Mutations in a minibinder against cell division protein ZapA

The target was cell division protein ZapA from Rhodobacterales, possibly a single domain of it.

Target sequence: MPEVKIEIGGRSFAVACQEGEEQFLYSAASLLDREAQTLLEQVGRMPEERMLLMAGLMLADKLVGSEERARAERAEASKLVQQIETLKAAPAERVEIPVVPDALRESLAEMAAQAEALADRIEESEES

Starting minibinder: SESMRRMLAGFSNAVALALALLLLQQVADEEEEAGGPTPESRRQRALLERLAEKYYRKVQAEAQ

Predicted complex (target, then binder):
Amino acid sequence: MPEVKIEIGGRSFAVACQEGEEQFLYSAASLLDREAQTLLEQVGRMPEERMLLMAGLMLADKLVGSEERARAERAEASKLVQQIETLKAAPAERVEIPVVPDALRESLAEMAAQAEALADRIEESEES
Amino acid sequence: SESMRRMLAGFSNAVALALALLLLQQVADEEEEAGGPTPESRRQRALLERLAEKYYRKVQAEAQ
């Protein structure tokens, strides 16, 4: 099993690696090294083991933040879709529907345009 | 699936909290050995305390 050398936070490590996976290892080490360098610049020198664990924690924190933003974007999109479905499924519109503000009307028009654009993109992607 | 993502998020938050607390203990042990805080250990502790509080709140929210 080949060994490769990686650098993280100014420290060198020899790591056993399966043949053909060296580039994955180098890519992962690069991510960790970027976090380690940022960490050392912000909080100063520390024991090697703590540096590795803190850099790993910082990388995990970035991943969690990225997942939270993606979840929030999906939730907002789902909320807008549900608003459209509610309006479409409403019973007799002529009764007791309050005056629709212009901002809501424009928002609905924008959602319809976005849905059409998404449908066009999906259809174009499938034709490729 | 949504259920799988929620389980993974809950596990990750608990692990992140545990790691931050472990590292805080290491910093505290180092400070005691050194006779008190150093500029480096103060910055490390501040970062770890922010992360521990962040993930503590997330773990609490998941318990609801």

All structures and binding effects here came from computation, not measurement.

It seemed that Ala16Gly + Leu48Ala + Leu51Ile + Tyr55Phe, when placed in the starting design, was strongly unfavorable to predicted binding. No reliable complex emerged. In the binder's second helix, Leu48 had rested on the target's Met54, Leu51 on Leu57 and Asp61, and Tyr55 had hydrogen-bonded to Asp61. Altering them together, with a helix-weakening glycine in the first helix, may have removed too much support.

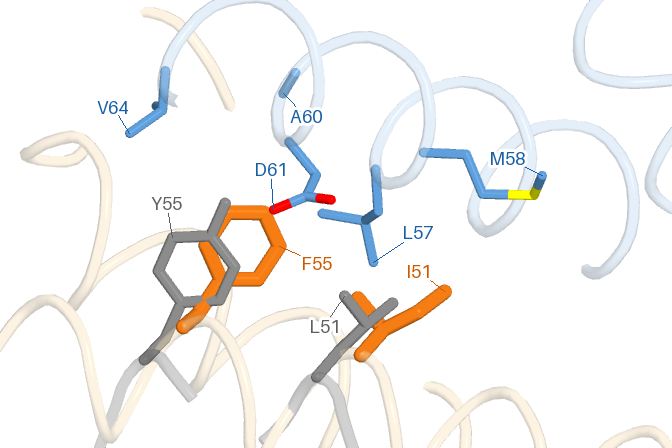
Tyr55Phe and Leu51Ile near the target's Leu57, Asp61 and Val64, with old side chains gray, new ones orange and target residues blue. The close-ups each come from a single predicted structure, whose polar contacts are dashed; the text counts only contacts that most of the models share.

Once the binder took on Ser12Arg + Arg43Trp, its predicted engagement with the target was enhanced. Ser12 had made no lasting contact, whereas arginine reached the target's Val64 and formed a salt bridge with Glu67. In the second helix, Arg43 had touched the target's Val43 and hydrogen-bonded to the Gln42 backbone; tryptophan covered both, added Leu39 and still bonded to Gln42. Either could explain the gain, and this became the best design so far.

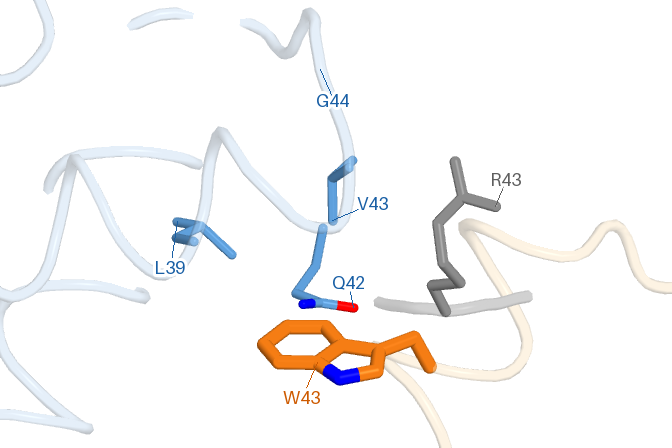
Arg43Trp beside the target's Leu39, Gln42 and Val43.

Ala16Arg + Glu30Trp + Glu40Tyr + Tyr55Phe in the binder was expected to lower affinity sharply. The variant could not be placed with confidence. It gave up Glu30's salt bridge to the target's Arg50 and the Tyr55 hydroxyl, while putting a charge near the target's nonpolar Leu57 and a bulky ring where Glu40 had met Val43. Any of these might have contributed.

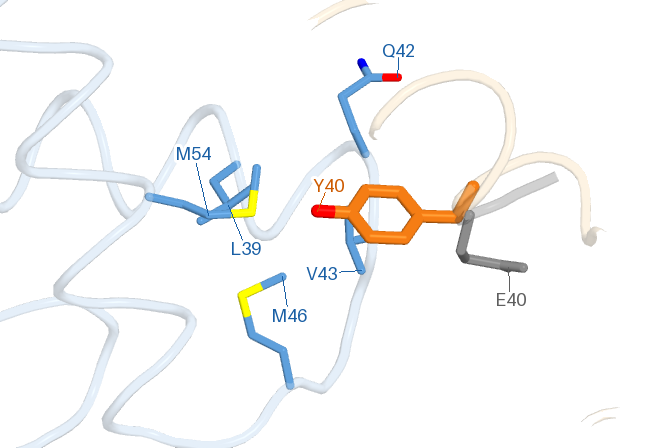
Glu40Tyr, overlaid on the earlier pose, near the target's Leu39, Val43 and Met46.

With Ala16Gly + Ala20Ile + Gln26Arg + Arg50Ser, the binder was predicted to bind far less readily, and its position became uncertain. Gln26 had hydrogen-bonded to the target's Arg50, so an arginine there may have been repelled. Both alanines had only grazed the target's Leu57, as the binder's own Arg50 had grazed Asp61.

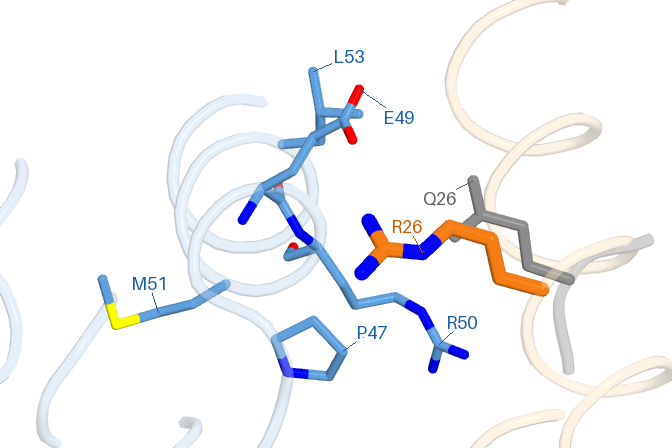
Gln26Arg, overlaid on the earlier pose, near the target's Glu49, Arg50 and Leu53.

Ala9Glu + Phe11Ile + Ala16Ile + Gln26Ala was evaluated for its effect on binding, and the computed call was favorable. Glu9, replacing an alanine with no steady partner, paired with the target's Arg71, although it also sat near the like-charged Glu67. Ile16 settled against Leu57, which alanine had merely brushed, and position 11 stayed off the interface. These gains apparently outweighed losing Gln26's hydrogen bond to the target's Arg50 and some packing by the binder's Leu19 and Leu23. All four mutations were carried forward.

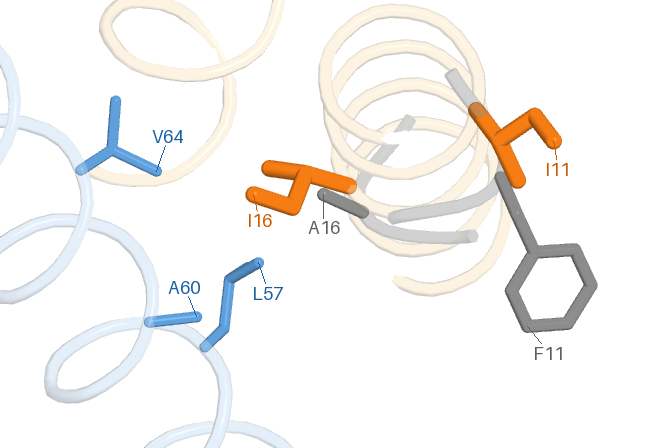
Ala16Ile and Phe11Ile with the target's Leu57, Ala60 and Val64.

It appeared that Arg5Met + Glu9Lys + Ile16Phe + Tyr55Phe, placed in the best design so far, was inconsequential for predicted binding. Met5 lost a faint contact with the target's Arg71, and Lys9 turned the salt bridge there into a meeting of like charges. Phe55 lost the hydrogen bond to Asp61, but both new rings lay against the target's Leu57 and Ala60. The added packing perhaps offset the polar losses, so the Tyr55 hydroxyl was not indispensable. The variant was not kept.

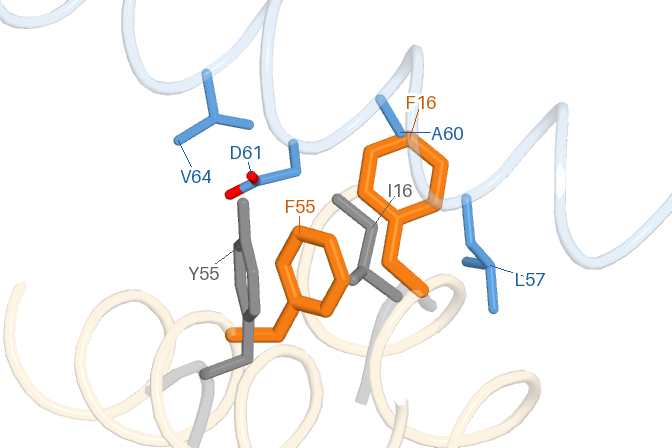
Tyr55Phe and Ile16Phe by the target's Leu57, Ala60, Asp61 and Val64.

When the binder took on Glu9Trp + Arg12Met + Trp43Tyr + Lys58Asn, its modelled engagement was impaired. Trp9 and Met12 both lay on the target's Val64, but the salt bridges from binder positions 9, 12 and 58 to Arg71, Glu67 and Glu68 disappeared. Tyr43 also lost tryptophan's contact with Leu39 and its hydrogen bond to Gln42. Nonpolar contact seemed a poor substitute for charge pairing along this charged stretch of target helix.

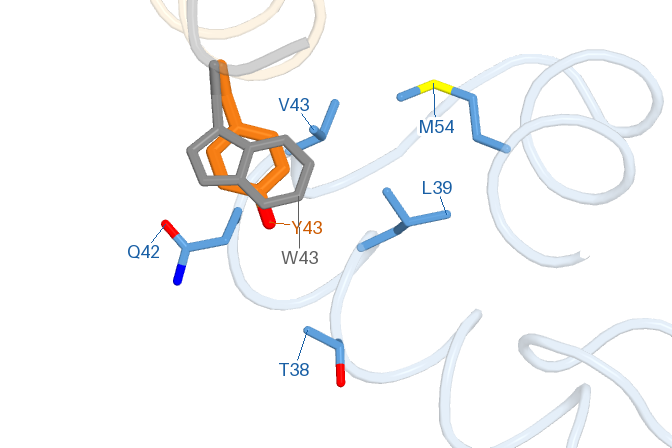
Trp43Tyr next to the target's Leu39, Gln42 and Val43.

Glu9Trp + Tyr55Leu was expected to reduce affinity greatly, and no dependable pose was found. The binder gave up its salt bridge to the target's Arg71 and the ring that had lain on Asp61 and Val64. Since Trp9 and Phe55 had each appeared in variants that still docked, losing the ring was a plausible cause, though not an isolated one.

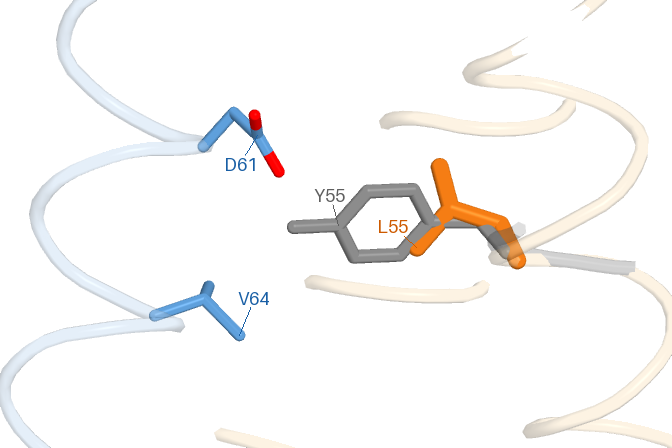
Tyr55Leu, overlaid on the earlier pose, with the target's Asp61 and Val64.

Carrying Leu19Met + Val27Glu, the binder was predicted to bind less readily. Leu19 had pressed against the target's Leu57, while the more flexible methionine only skimmed Leu53 and Leu57. Glu27 formed a salt bridge with the target's Arg50, which valine had hardly reached. That arginine already had a partner in the binder's Glu30, so another acid may have added too little to repay the looser packing.

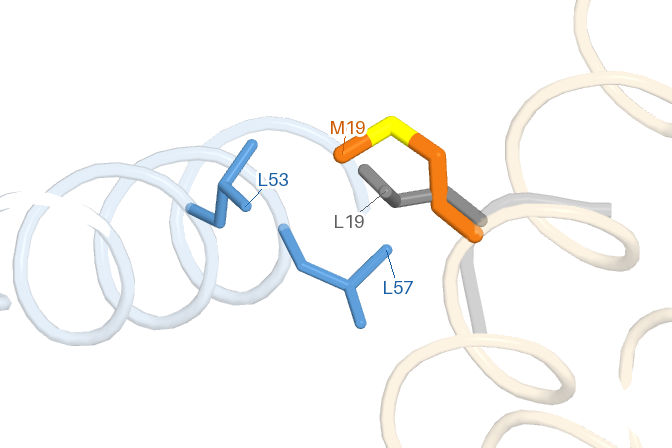
Leu19Met facing the target's Leu53 and Leu57.

Ile16Ala + Leu23Ile + Trp43Arg + Gln44Glu was assessed, and the computed verdict on binding was very unfavorable. The complex was no longer well defined. Positions 16 and 43 reverted to their starting residues, giving up side chains that had covered the target's Leu57 and Leu39, and Leu23 had rested on Leu53. Gln44 had hydrogen-bonded to the target's Arg50 and lain against Met54, where a charged glutamate might be costly to bury.

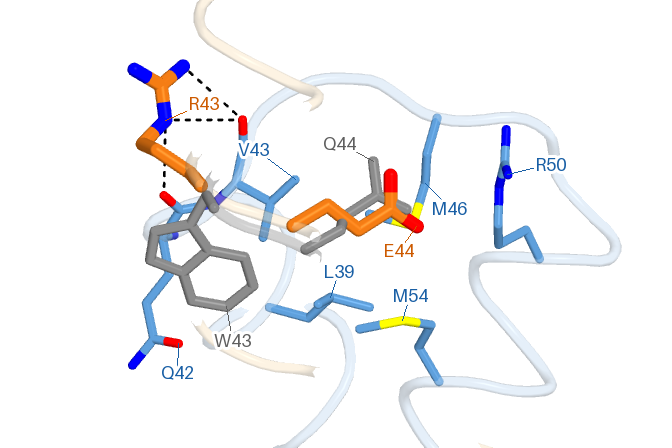
Gln44Glu and Trp43Arg among the target's Gln42, Val43, Arg50 and Met54.

It seemed that Ala20Val + Leu23Gly + Trp43Lys + Leu47Ile, placed in the best design so far, was favorable to predicted binding. Val20 took over packing on the target's Leu57 from Ile16 and Leu19, Ile47 shifted from the target's Met58 to Met54, and Val27 regained contact with the target's Arg50. Yet Gly23 nearly lost Leu53, and Lys43 kept only the target's Val43. The helices may have seated differently, but the contacts did not clearly explain the gain. This became the best design so far.

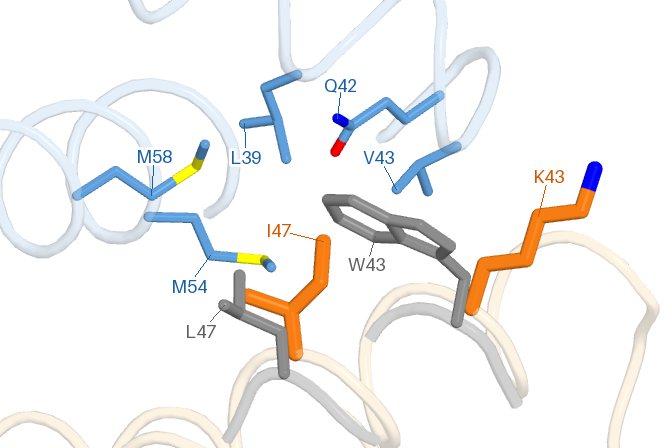
Trp43Lys and Leu47Ile near the target's Val43, Met54 and Met58.

If the binder took on Asp29Glu + Lys43Arg + Gln44Arg + Lys54Glu, its engagement was predicted to be severely impaired. No credible pose remained. Gln44 had nestled among the target's Val43, Met46 and Met54 while bonding to Arg50, and Lys54 had paired with the target's Asp61. Their replacements probably set like charges against both partners. Asp29 had made no steady contact.

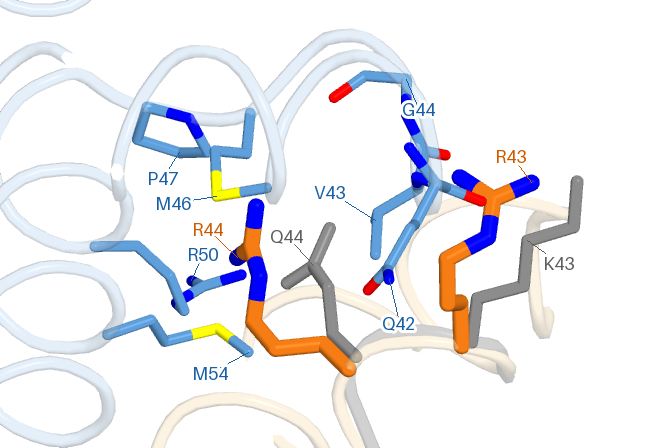
Gln44Arg and Lys43Arg, overlaid on the earlier pose, near the target's Val43, Met46 and Arg50.

Glu9Lys + Ala26Leu + Glu30Met + Glu40Asp was expected to lower affinity. Lys9 lost the salt bridge to the target's Arg71, and Met30 still touched the target's Arg50 but could not pair with its charge. Leu26 and Asp40 remained as marginal as their predecessors. The lost bridges were the likeliest cause, although Lys9 had been tolerated in an earlier combination.

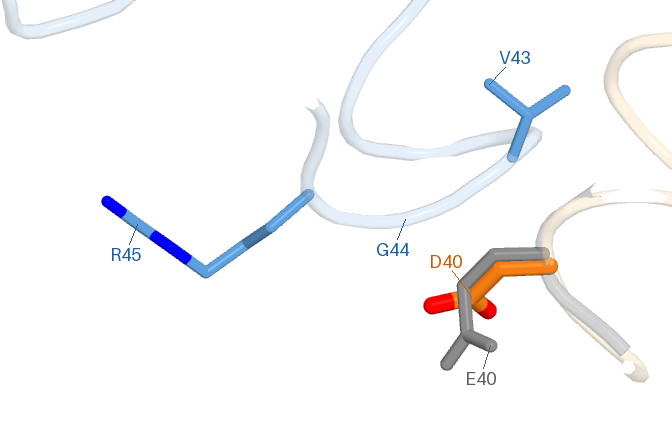
Glu40Asp beside the target's Val43, Gly44 and Arg45.

With Glu9Gly + Arg12Ser + Val20Ala + Gln44Tyr, the binder was modelled as binding much less readily. The smaller first-helix residues let go of the target's Arg71, Glu67 and Val64 and scarcely reached Leu57. Tyr44 fitted against the target's Val43, Met46, Arg50 and Met54 but lacked glutamine's hydrogen bond. Several features from earlier improvements vanished at once, so the tyrosine's share was unclear.

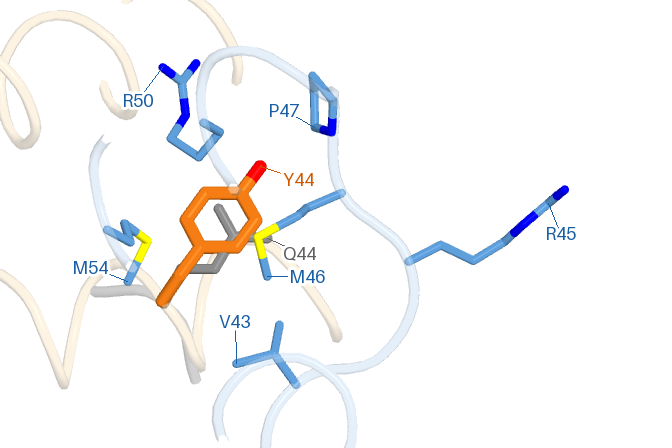
Gln44Tyr among the target's Val43, Met46, Arg50 and Met54.

Leu22Tyr + Glu53Arg was evaluated, and the predicted effect on binding was neutral. Neither original residue had steadily touched the target. Tyr22 hydrogen-bonded to the target's Glu49 and leaned on Leu53, while Arg53 found no partner. New contacts at the edge of the site apparently added little, and the step was not retained.

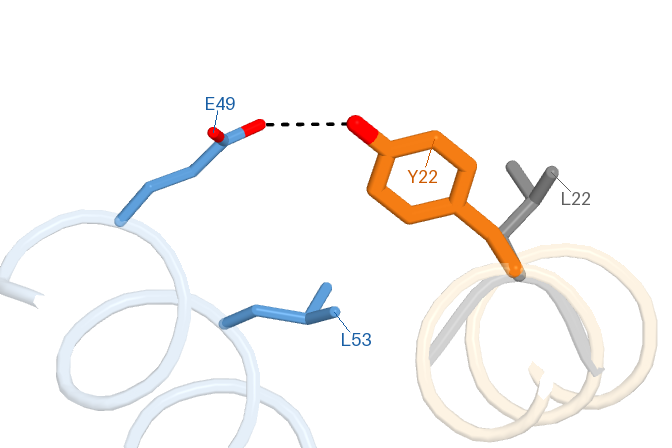
Leu22Tyr with the target's Glu49 and Leu53.

It appeared that Arg12Leu + Glu40Asp + Lys43Leu + Gln44Arg, in the best design so far, was highly unfavorable to predicted binding. The binder had no trustworthy placement. Leucine could not replace Arg12's salt bridge to the target's Glu67, and Arg44 again brought positive charge toward the target's Arg50. Positions 40 and 43, both beside the target's Val43, had had less to lose.

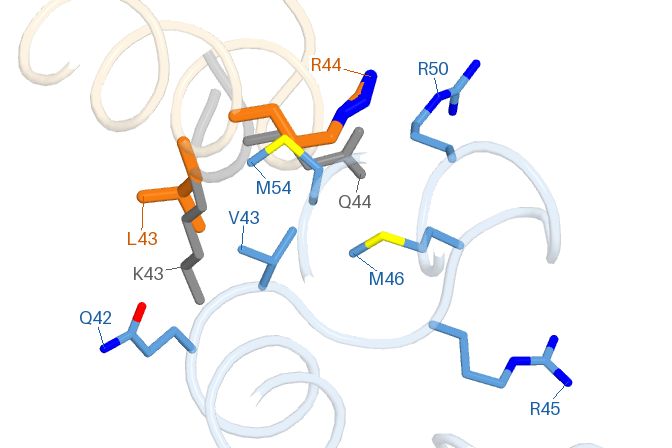
Gln44Arg and Lys43Leu near the target's Val43, Met46, Arg50 and Met54.

When the binder took on Arg12Ser + Ala26Gln + Gln44Tyr + Arg50Glu, its computed engagement was greatly impaired, with no convincing complex. Ser12 and Tyr44 again removed the residues that had bonded to the target's Glu67 and Arg50. The binder's new Glu50 may also have been repelled by the target's Asp61. Restoring the original Gln26 did not compensate.

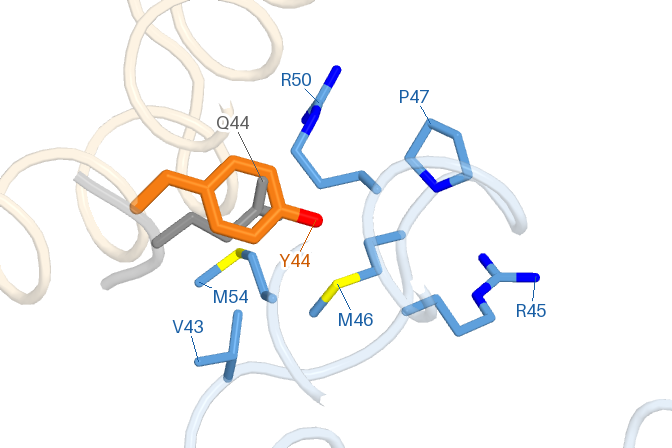
Gln44Tyr, overlaid on the earlier pose, by the target's Val43, Met46, Arg50 and Met54.

Leu19Phe + Lys43Arg + Arg50Glu + Tyr55Glu was expected to lower affinity steeply, and the pose was again unresolved. Glutamates at binder positions 50 and 55 would crowd negative charge around the target's Asp61, and Glu55 also removed the ring that had rested there. Leu19 had only brushed the target's Leu53 and Leu57, so the effect of phenylalanine was hard to judge.

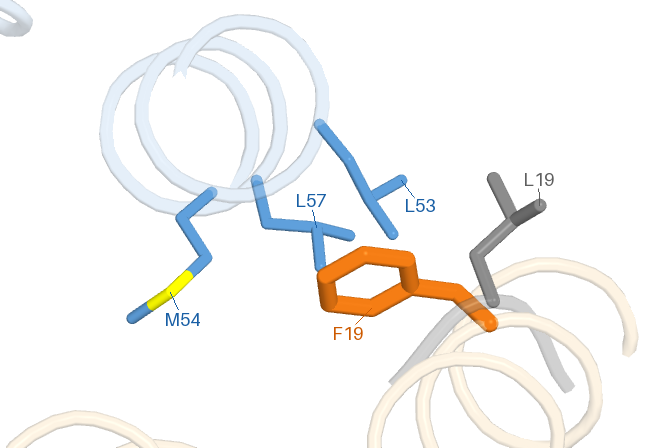
Leu19Phe, overlaid on the earlier pose, near the target's Leu53, Met54 and Leu57.

The best design overall came from the eleventh step and ranked far above the start, with a confidently predicted interface. It carried Ala9Glu + Phe11Ile + Ser12Arg + Ala16Ile + Ala20Val + Leu23Gly + Gln26Ala + Arg43Lys + Leu47Ile.

Final sequence: SESMRRMLEGIRNAVILALVLLGLQAVADEEEEAGGPTPESRKQRAILERLAEKYYRKVQAEAQ

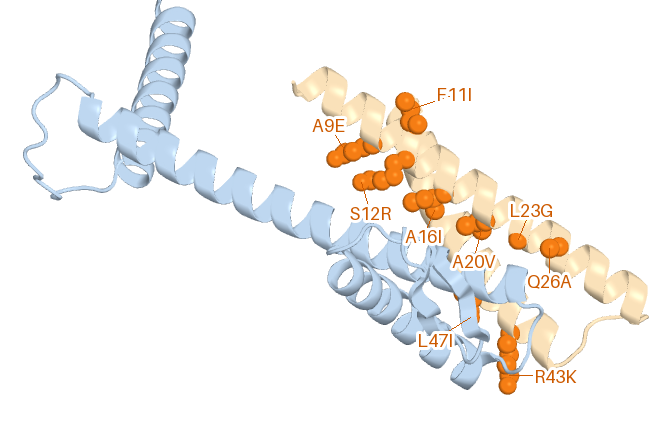
The final complex, with the target pale blue, the binder pale orange and side chains that differ from the start as orange spheres.

Because mutations always came in groups, the preferences at single positions were inferences. The predictions favored a nonpolar center, with binder Val20 on the target's Leu57 and Ile47 and Leu48 on its Met54. Around it they favored complementary charges: binder Glu9 for Arg71, Arg12 for Glu67, Glu30 for Arg50, Lys54 for Asp61 and Lys58 for Glu68. They also favored glutamine at binder position 44, packed among the target's Val43, Met46 and Met54 and hydrogen-bonded to Arg50, and an aromatic ring at 55, lying with Leu51 against the target's Asp61. Position 43 accepted arginine, tryptophan or lysine against the target's Val43.

The predictions went against every variant that replaced Arg12 or Gln44 or removed the ring at 55. They also argued for avoiding positive charge facing the target's Arg50, negative charge near its Asp61, and the exchange of several salt bridges for nonpolar contacts.